A binder for this VOC domain-containing protein faces a mixed surface: aromatic and aliphatic side chains on strands, bordered by proline-rich loops and scattered charges. It must cover the nonpolar groups without stranding the polar ones away from water.

Target sequence: MTAPAYNTMAWFQVGTDDPDAARRFYGRLFGWSFAADPGGDGRYDLVSYPGAELPSGGVFDTGGREPGHAIFCVVVEDVAAICAETELAGGQVVVPPTTRPSGLVFADLRDPAGNLFGVFSPPPAP

Starting nanobody (VHH) sequence: EVQLVESGGGLVQAGGSLRLSCVASGIISVEDLMAWYRQPPGNERDWVATIYRNFLFYADSVKGRFTVSRDNAKNTLYLQMNSLEPEDTATYYCWDDEREIWGQGTLVTVSS

Structure prediction before any mutation:
Amino acid sequence: MTAPAYNTMAWFQVGTDDPDAARRFYGRLFGWSFAADPGGDGRYDLVSYPGAELPSGGVFDTGGREPGHAIFCVVVEDVAAICAETELAGGQVVVPPTTRPSGLVFADLRDPAGNLFGVFSPPPAP
Amino acid sequence: EVQLVESGGGLVQAGGSLRLSCVASGIISVEDLMAWYRQPPGNERDWVATIYRNFLFYADSVKGRFTVSRDNAKNTLYLQMNSLEPEDTATYYCWDDEREIWGQGTLVTVSS
Repeated sequence: MTAPAYNTMAWFQVGTDDPDAARRFYGRLFGWSFAADPGGDGRYDLVSYPGAELPSGGVFDTGGREPGHAIFCVVVEDVAAICAETELAGGQVVVPPTTRPSGLVFADLRDPAGNLFGVFSPPPAP
Repeated sequence: EVQLVESGGGLVQAGGSLRLSCVASGIISVEDLMAWYRQPPGNERDWVATIYRNFLFYADSVKGRFTVSRDNAKNTLYLQMNSLEPEDTATYYCWDDEREIWGQGTLVTVSS
């Protein structure tokens, strides 16, 4: 699996102050497996679906410092364009488009009901 | 300071295979976009492949022949190169986007 299906949920994050409980719950319900992300400083687990070779999301230990959350991230062709459309459609841009040197772009948005979600675009081919 | 060290380059006949490794001296995260680039003799550095989360991207010239992967427990990025052609001759570099650093490169020479 190499190319994204644009405008689909392509990553998710569950934020929790009890990651052990979250792993037990989602593992029991859906058969998800979990592995620590070595670069996550003990606060981020990668989530893999049964039979998948690559992870699809993460479990973030909030440490009790933020509310629990379950957010999805949509892969899009043009994050800036989506942000502009979000404002017109009654949503809010919370974290504006941020571009990495590679050309990866991401943003955080709220829908009209205030639900937080993410968008990102992979770097364009040079 | 984190450093990237590529290895696995060498001389190979056309049609052959090589596996390159890029070992990071520090811990890498799934959120850290990593990539392979190459610089053919006398030319500019060209993008080859990228890995970010569960996404893999390839330049058209290598699609179907090269595979990028990584092992975060070993802080290592890989490039499996199959069906090598003389135009694949280049110095191959590893890039870490979060830290904005390059490796020193490993030379691949493909003879006809």

All structures and changes in binding here come from computation, with no measurement to confirm them. Numbering runs sequentially along each chain, without an antibody scheme. Every replacement is made in the binder's best sequence so far, called the parent sequence. The starting nanobody has no reliably modelled position on the target.

## Positions 33, 52 and 56

What happens with L33I in CDR1 plus Y52V and L56Y in CDR2? Predicted affinity decreases. Neither this mutant nor the start docks convincingly, so contacts offer no explanation, and the start remains the parent sequence.

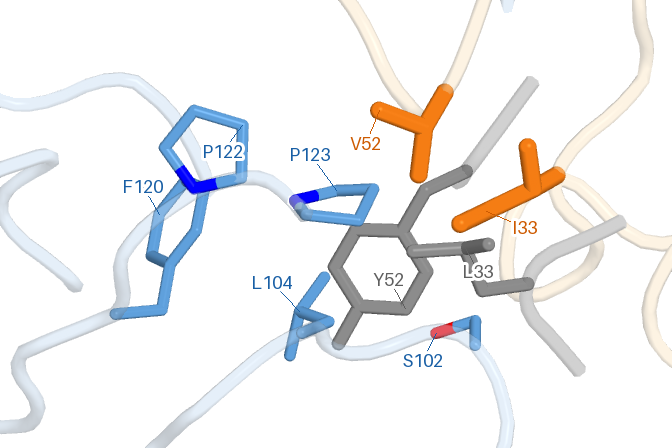
L33I and Y52V near target Leu104, Phe120 and Pro123, with old side chains in gray, new ones in orange and target residues in blue. Only one of the repeated predictions is pictured each time, with dashes for its possible hydrogen bonds; the text goes by what most predictions agree on, which may be fewer bonds.

## Positions 50, 54 and 57

How do T50W, N54Y and F57W, all in CDR2, fare together? Predicted affinity increases greatly, and the mutant becomes the parent sequence. A defined complex appears. Binder Trp50 lies against target Pro123 and Pro124, and binder Trp57 against target Ala3, Pro4 and Pro122. Binder Tyr54 meets target Met1, Trp11, Leu46, Leu54 and Pro55. Broad aromatic faces plausibly suit these nonpolar patches, though this mutant cannot apportion the credit.

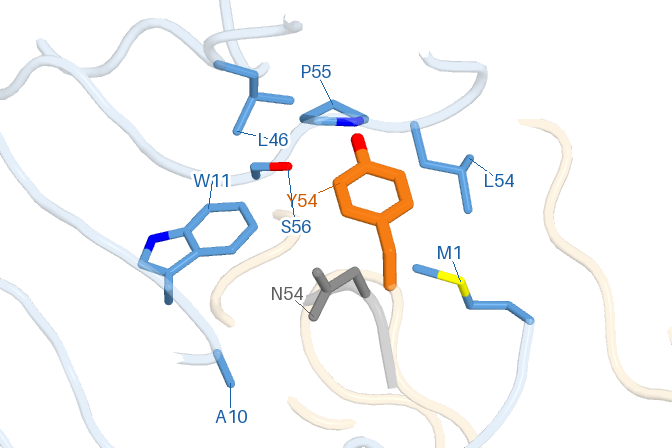
N54Y with target Trp11, Leu46, Leu54 and Pro55.

## Leucine at 55

What does F55L do in CDR2? It is predicted to boost binding and is carried forward. The phenylalanine touches target Pro4, Ala10, Trp11 and Phe120, whereas leucine touches Ala10, Val75 and Phe120. Binder Trp57 also gains a hydrogen bond to target Tyr6, although binder Tyr54 and Leu56 give up contacts. A compact, branched side chain may fit this hydrophobic spot better.

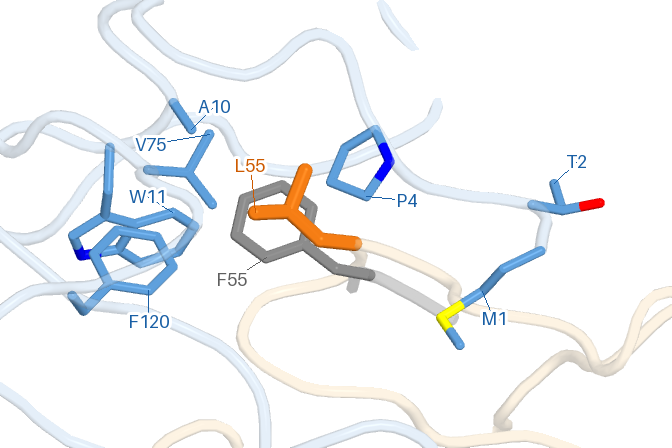
F55L with target Ala10, Trp11, Val75 and Phe120.

## Positions 31, 32 and 97

What comes of E31R and D32T in CDR1 with D97Y in CDR3? The mutant scores far below the parent sequence and no longer docks reliably. In the parent, binder Glu31 hydrogen-bonds to target Tyr44 and Arg100, binder Asp32 grazes that arginine, and binder Asp97 hydrogen-bonds to target Ser102. Removing acids and adding a positive charge near an arginine may be unfavorable, but no single replacement can be blamed.

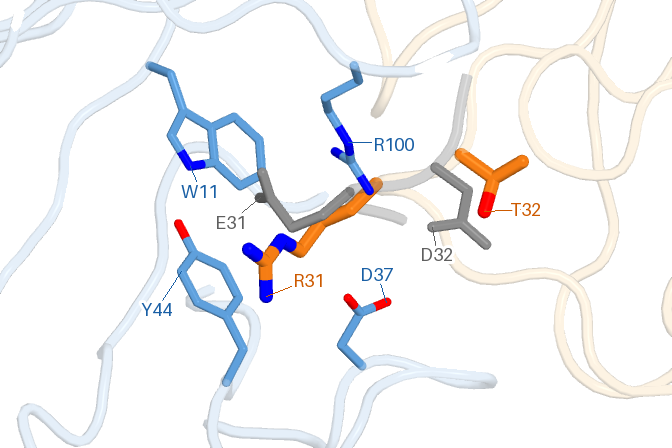
E31R and D32T near target Tyr44 and Arg100.

## Positions 31, 54 and 58

How does the model treat E31W in CDR1 with Y54H and Y58E in CDR2? Predicted affinity is much lower. Binder Trp31 still touches target Tyr44 but lacks the glutamate's hydrogen bonds. Binder His54 leaves target Trp11 while bonding to the Pro55 backbone, and binder Glu58 forms a backbone bond with target Thr2. The new bonds apparently cannot offset the combined losses.

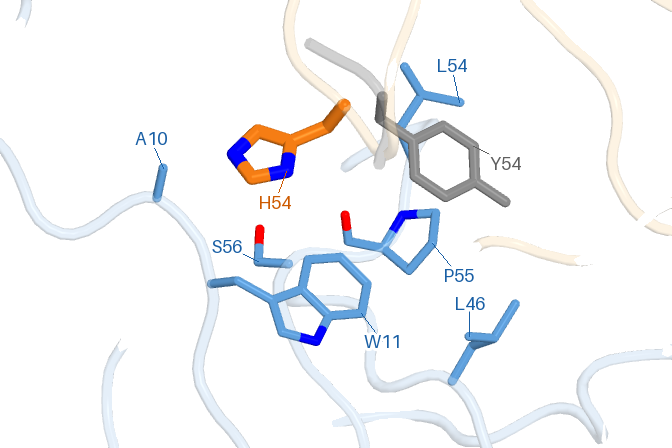
Y54H with target Ala10, Trp11, Leu54 and Pro55.

## Arginine at 54

What about Y54R alone? Predicted affinity decreases. Arginine hydrogen-bonds to the backbone of target Met9 and Ala10 but gives up the tyrosine's packing on Trp11 and Pro55. Binder Trp57 also loses its bond to target Tyr6. As with histidine, the lost contact with Trp11 suggests that tyrosine's larger ring is useful here.

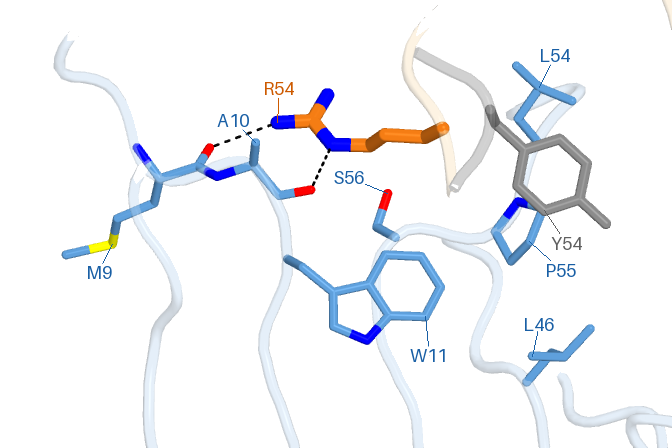
Y54R with target Met9, Ala10, Trp11 and Pro55.

## Alanine at 29

What is the effect of S29A in CDR1? It is predicted to diminish binding. Alanine still touches target Gly39 but has no hydroxyl to bond with target Asp37. That loss probably outweighs the new contacts CDR2 makes with the target's N-terminus.

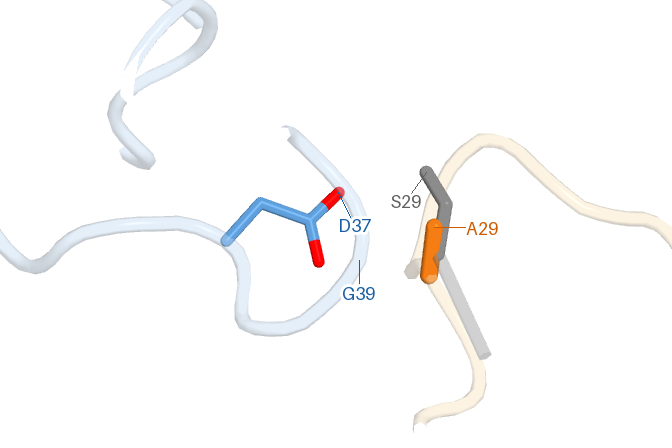
S29A with target Asp37 and Gly39.

## Phenylalanine at 57

How does the CDR2 reversion W57F compare? It scores below the parent sequence. Phenylalanine keeps target Pro4 and Pro122 but loses Ala3 and the hydrogen bond to Tyr6. Tryptophan's wider ring and its NH group are the likely advantages.

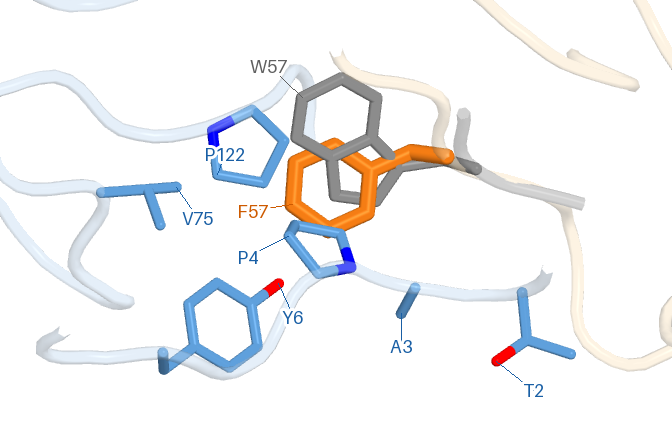
W57F with target Ala3, Pro4, Tyr6 and Pro122.

## Lysine at 55

What does L55K bring? Predicted affinity is lower. Lysine reaches target Pro4 and Ala10 but abandons the leucine's partners Val75 and Phe120. A charge is probably costly in such nonpolar surroundings, even though binder Val30 packs more widely.

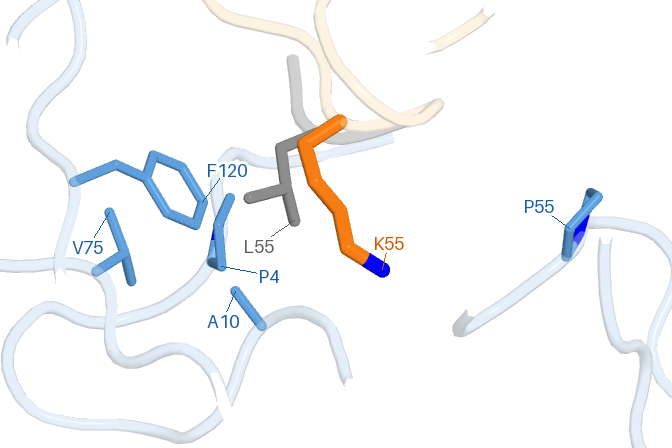
L55K with target Pro4, Ala10, Val75 and Phe120.

## Proline at 56

How does L56P fare in CDR2? Predicted affinity increases, and this mutant becomes the parent sequence. Leucine only brushes target Ala3 and Pro4, while proline sits against Met1, Thr2 and Ala3. Its ring may also steady the binder's backbone. The gain comes despite binder Glu31 loosening from target Tyr44 and binder Leu55 from target Val75.

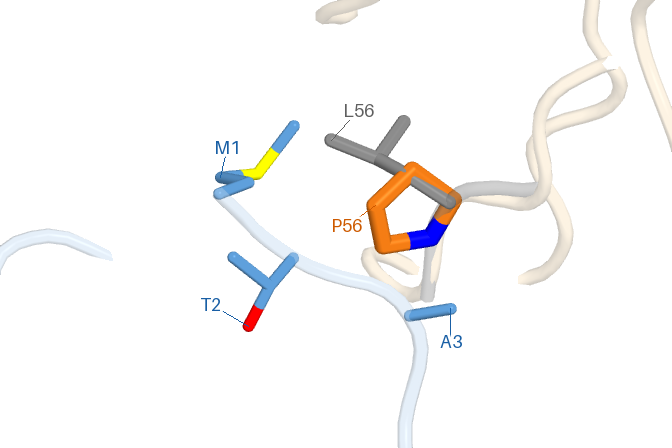
L56P with target Met1, Thr2 and Ala3.

## Glutamate at 53

What follows from the CDR2 charge reversal R53E? Predicted affinity decreases sharply. Both side chains rest on target Trp11, so the contacts do not explain the drop. One possibility is that the electron-rich face of tryptophan favors a cation over a carboxylate.

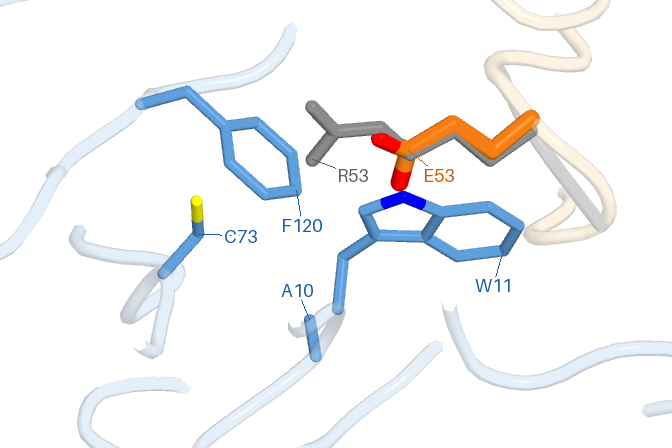
R53E with target Trp11 and Phe120.

## Tryptophan at 55

Where does L55W rank? The mutant scores below the parent sequence. Tryptophan keeps the leucine's contacts with target Pro4, Ala10 and Phe120 and adds Trp11. However, binder Tyr54 loses target Trp11 and binder Trp57 loses target Pro4. The bulky ring seems to crowd its neighbors, consistent with leucine outscoring phenylalanine.

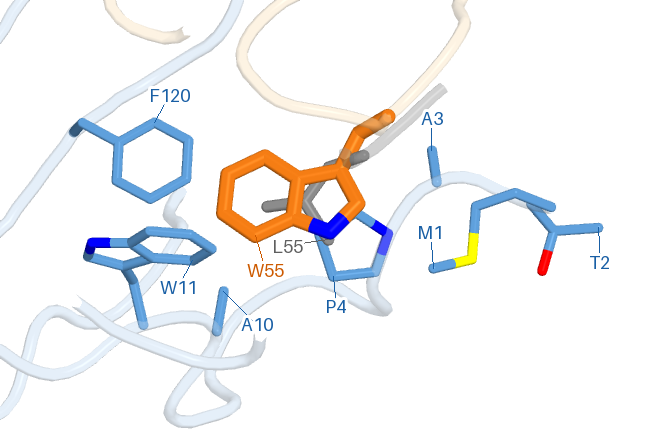
L55W with target Pro4, Ala10, Trp11 and Phe120.

## Leucine at 28

What does I28L do in CDR1? Predicted affinity is essentially unchanged, so the parent sequence stays. Isoleucine only skims target Asp37 and Gly39, and leucine bonds to Gly39 through its backbone. Neither side chain appears to contribute much.

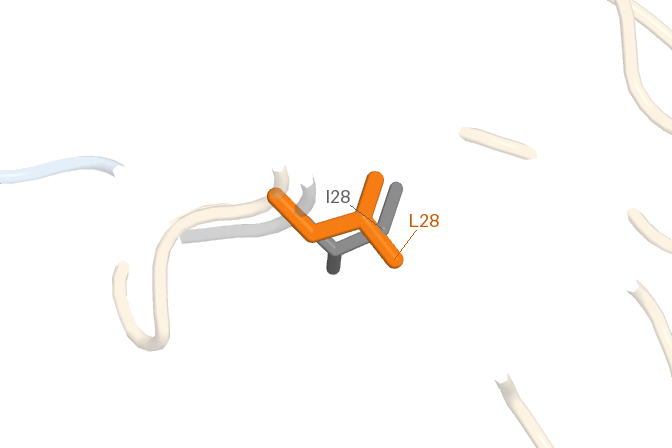
I28L, with no target residue near enough to be drawn.

## Positions 29, 31 and 33

How do S29R, E31G and L33P act together in CDR1? They are predicted to diminish binding. Binder Arg29 trades the serine's bond to target Asp37 for one to the Gly39 backbone, and binder Gly31 loses the glutamate's already faint contacts. Binder Pro33 largely gives up the leucine's packing on target Ser102, Leu104 and Pro123. Any of these, or an altered loop shape, could be responsible.

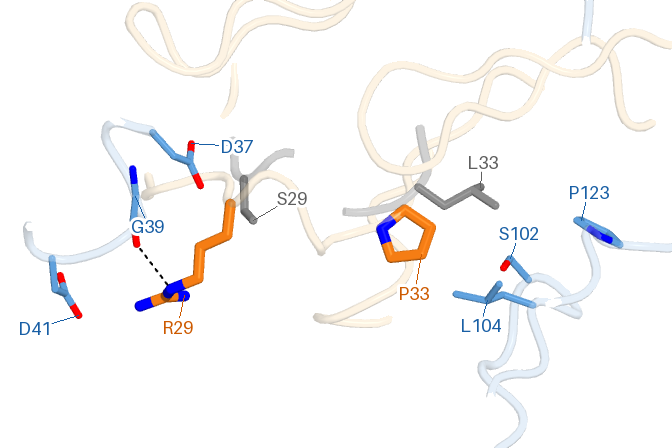
S29R and L33P with target Asp37, Gly39, Ser102, Leu104 and Pro123.

## Threonine at 50

What happens with the CDR2 reversion W50T? Predicted affinity is lower. Tryptophan spans the target's tail from Pro123 to Pro126, whereas threonine scarcely reaches Pro123. A new salt bridge between binder Asp97 and target Arg100 does not compensate, which argues for a broad ring against these prolines.

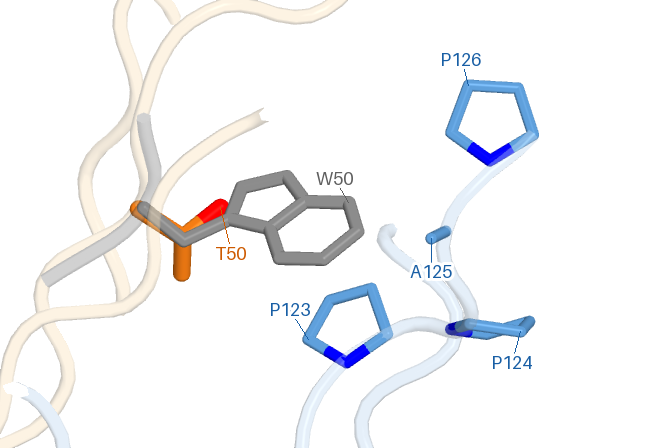
W50T with target Pro123, Pro124, Ala125 and Pro126.

## Isoleucine at 30

How does V30I compare in CDR1? It scores about level with the parent sequence and is not kept. Like valine, isoleucine makes a backbone hydrogen bond to target Asp37 and touches Asp37 and Leu46, although it loses Tyr44. The extra carbon seems merely tolerated.

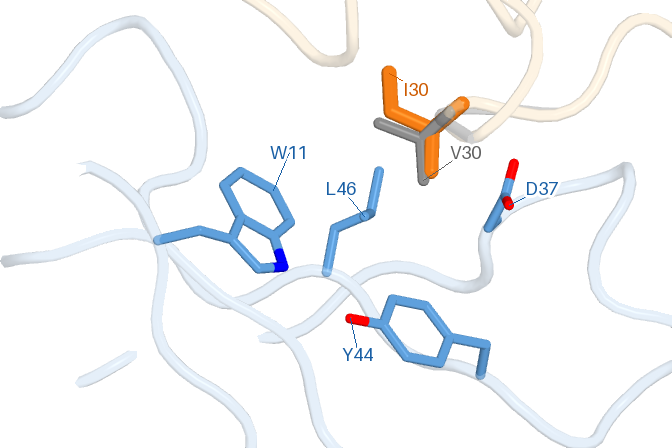
V30I with target Asp37, Tyr44 and Leu46.

## Leucine at 30

And what of V30L? Predicted affinity decreases. Leucine touches target Trp11 and Leu46 but leaves Tyr44 and Asp37, losing the backbone bond. Valine and isoleucine both branch next to the backbone, which may hold the loop in position for that bond.

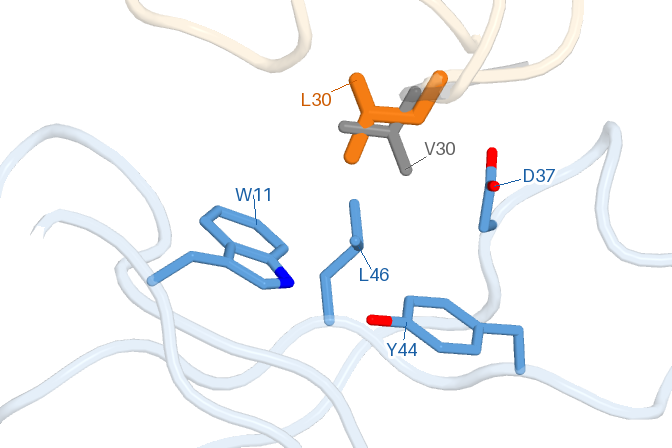
V30L with target Trp11, Asp37, Tyr44 and Leu46.

## Positions 29, 95 and 97

What results from S29R in CDR1 with W95T and D97A in CDR3? Predicted affinity holds about steady, and the parent sequence stays. Binder positions 29 and 97 lose their hydrogen bonds to target Asp37 and Ser102, and position 95 loses a faint touch on Ser102. Meanwhile, binder Tyr52 gains target Phe106 and binder Trp57 regains its bond to target Tyr6. Gains and losses may cancel, so no replacement is shown to be neutral alone.

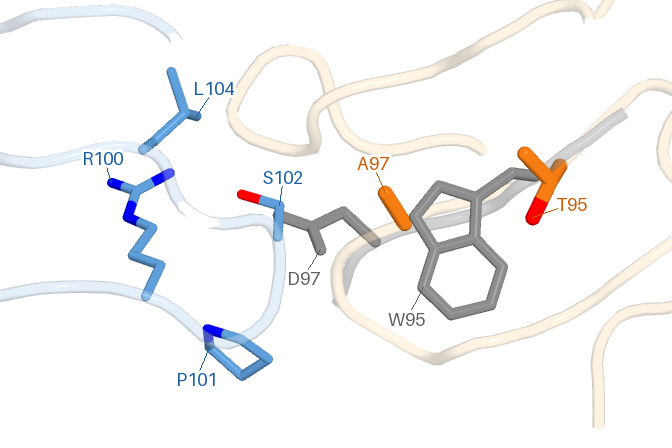
D97A and W95T near target Arg100, Pro101 and Ser102.

## Glutamine at 95

What does W95Q do in CDR3? Predicted affinity is higher, and the replacement is kept. Tryptophan hardly reaches target Ser102 and glutamine makes no lasting contact, so the effect is probably indirect. Removing bulk may let the loops resettle: binder Glu31 gains a salt bridge to target Arg100, and binder Trp50 shifts from target Pro124 to Pro122.

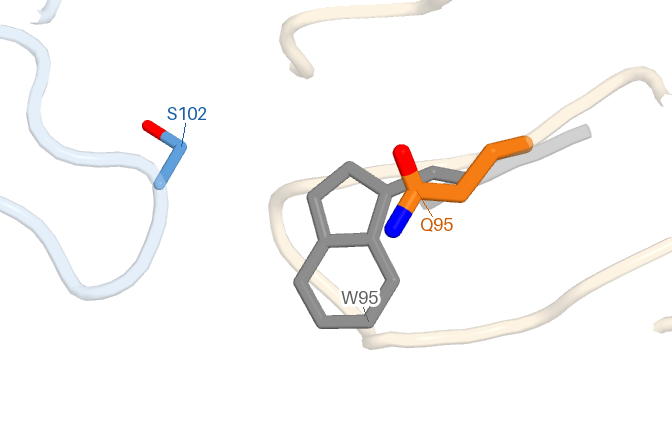
W95Q near target Ser102.

## The resulting design

The W95Q mutant is the best overall. It carries T50W, N54Y, F55L, L56P, F57W and W95Q, has a confidently modelled interface, and has far higher predicted affinity than the start.

Final sequence: EVQLVESGGGLVQAGGSLRLSCVASGIISVEDLMAWYRQPPGNERDWVAWIYRYLPWYADSVKGRFTVSRDNAKNTLYLQMNSLEPEDTATYYCQDDEREIWGQGTLVTVSS

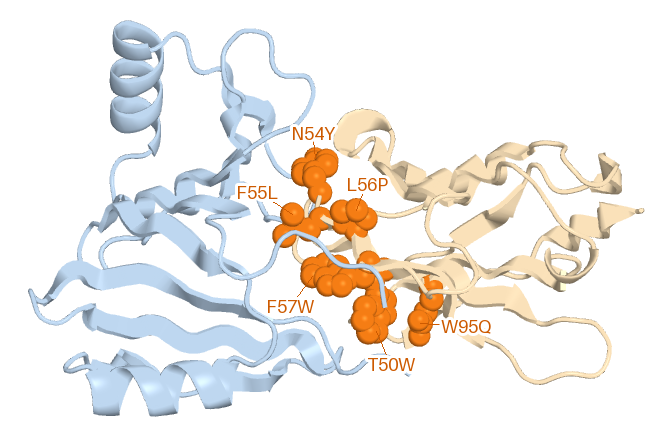
The whole final complex, with the target in pale blue, the binder in pale orange and side chains that differ from the start as orange spheres.

## What this target wants

The predictions favor a largely hydrophobic CDR2 as the core of the interface. Binder positions 50 and 57 do best with tryptophan against the target's proline-rich ends, with Trp57 also bonding to target Tyr6. Binder Arg53 and Tyr54 cover target Trp11, and binder Leu55 fits against target Ala10, Val75 and Phe120. Proline is favored at binder position 56. Binder Tyr52 and Leu33 both pack on target Leu104, though neither is tested alone.

Around this core, the predictions favor serine at binder position 29 and valine or isoleucine at 30, both engaging target Asp37. Binder Glu31 pairs with target Arg100, although its replacements are seen only in combinations. Glutamine is preferred to tryptophan at binder position 95.

In the binder, the predictions argue against glutamate at 53, arginine at 54, lysine or an aromatic ring at 55, smaller side chains at 50 and 57, alanine at 29 and leucine at 30.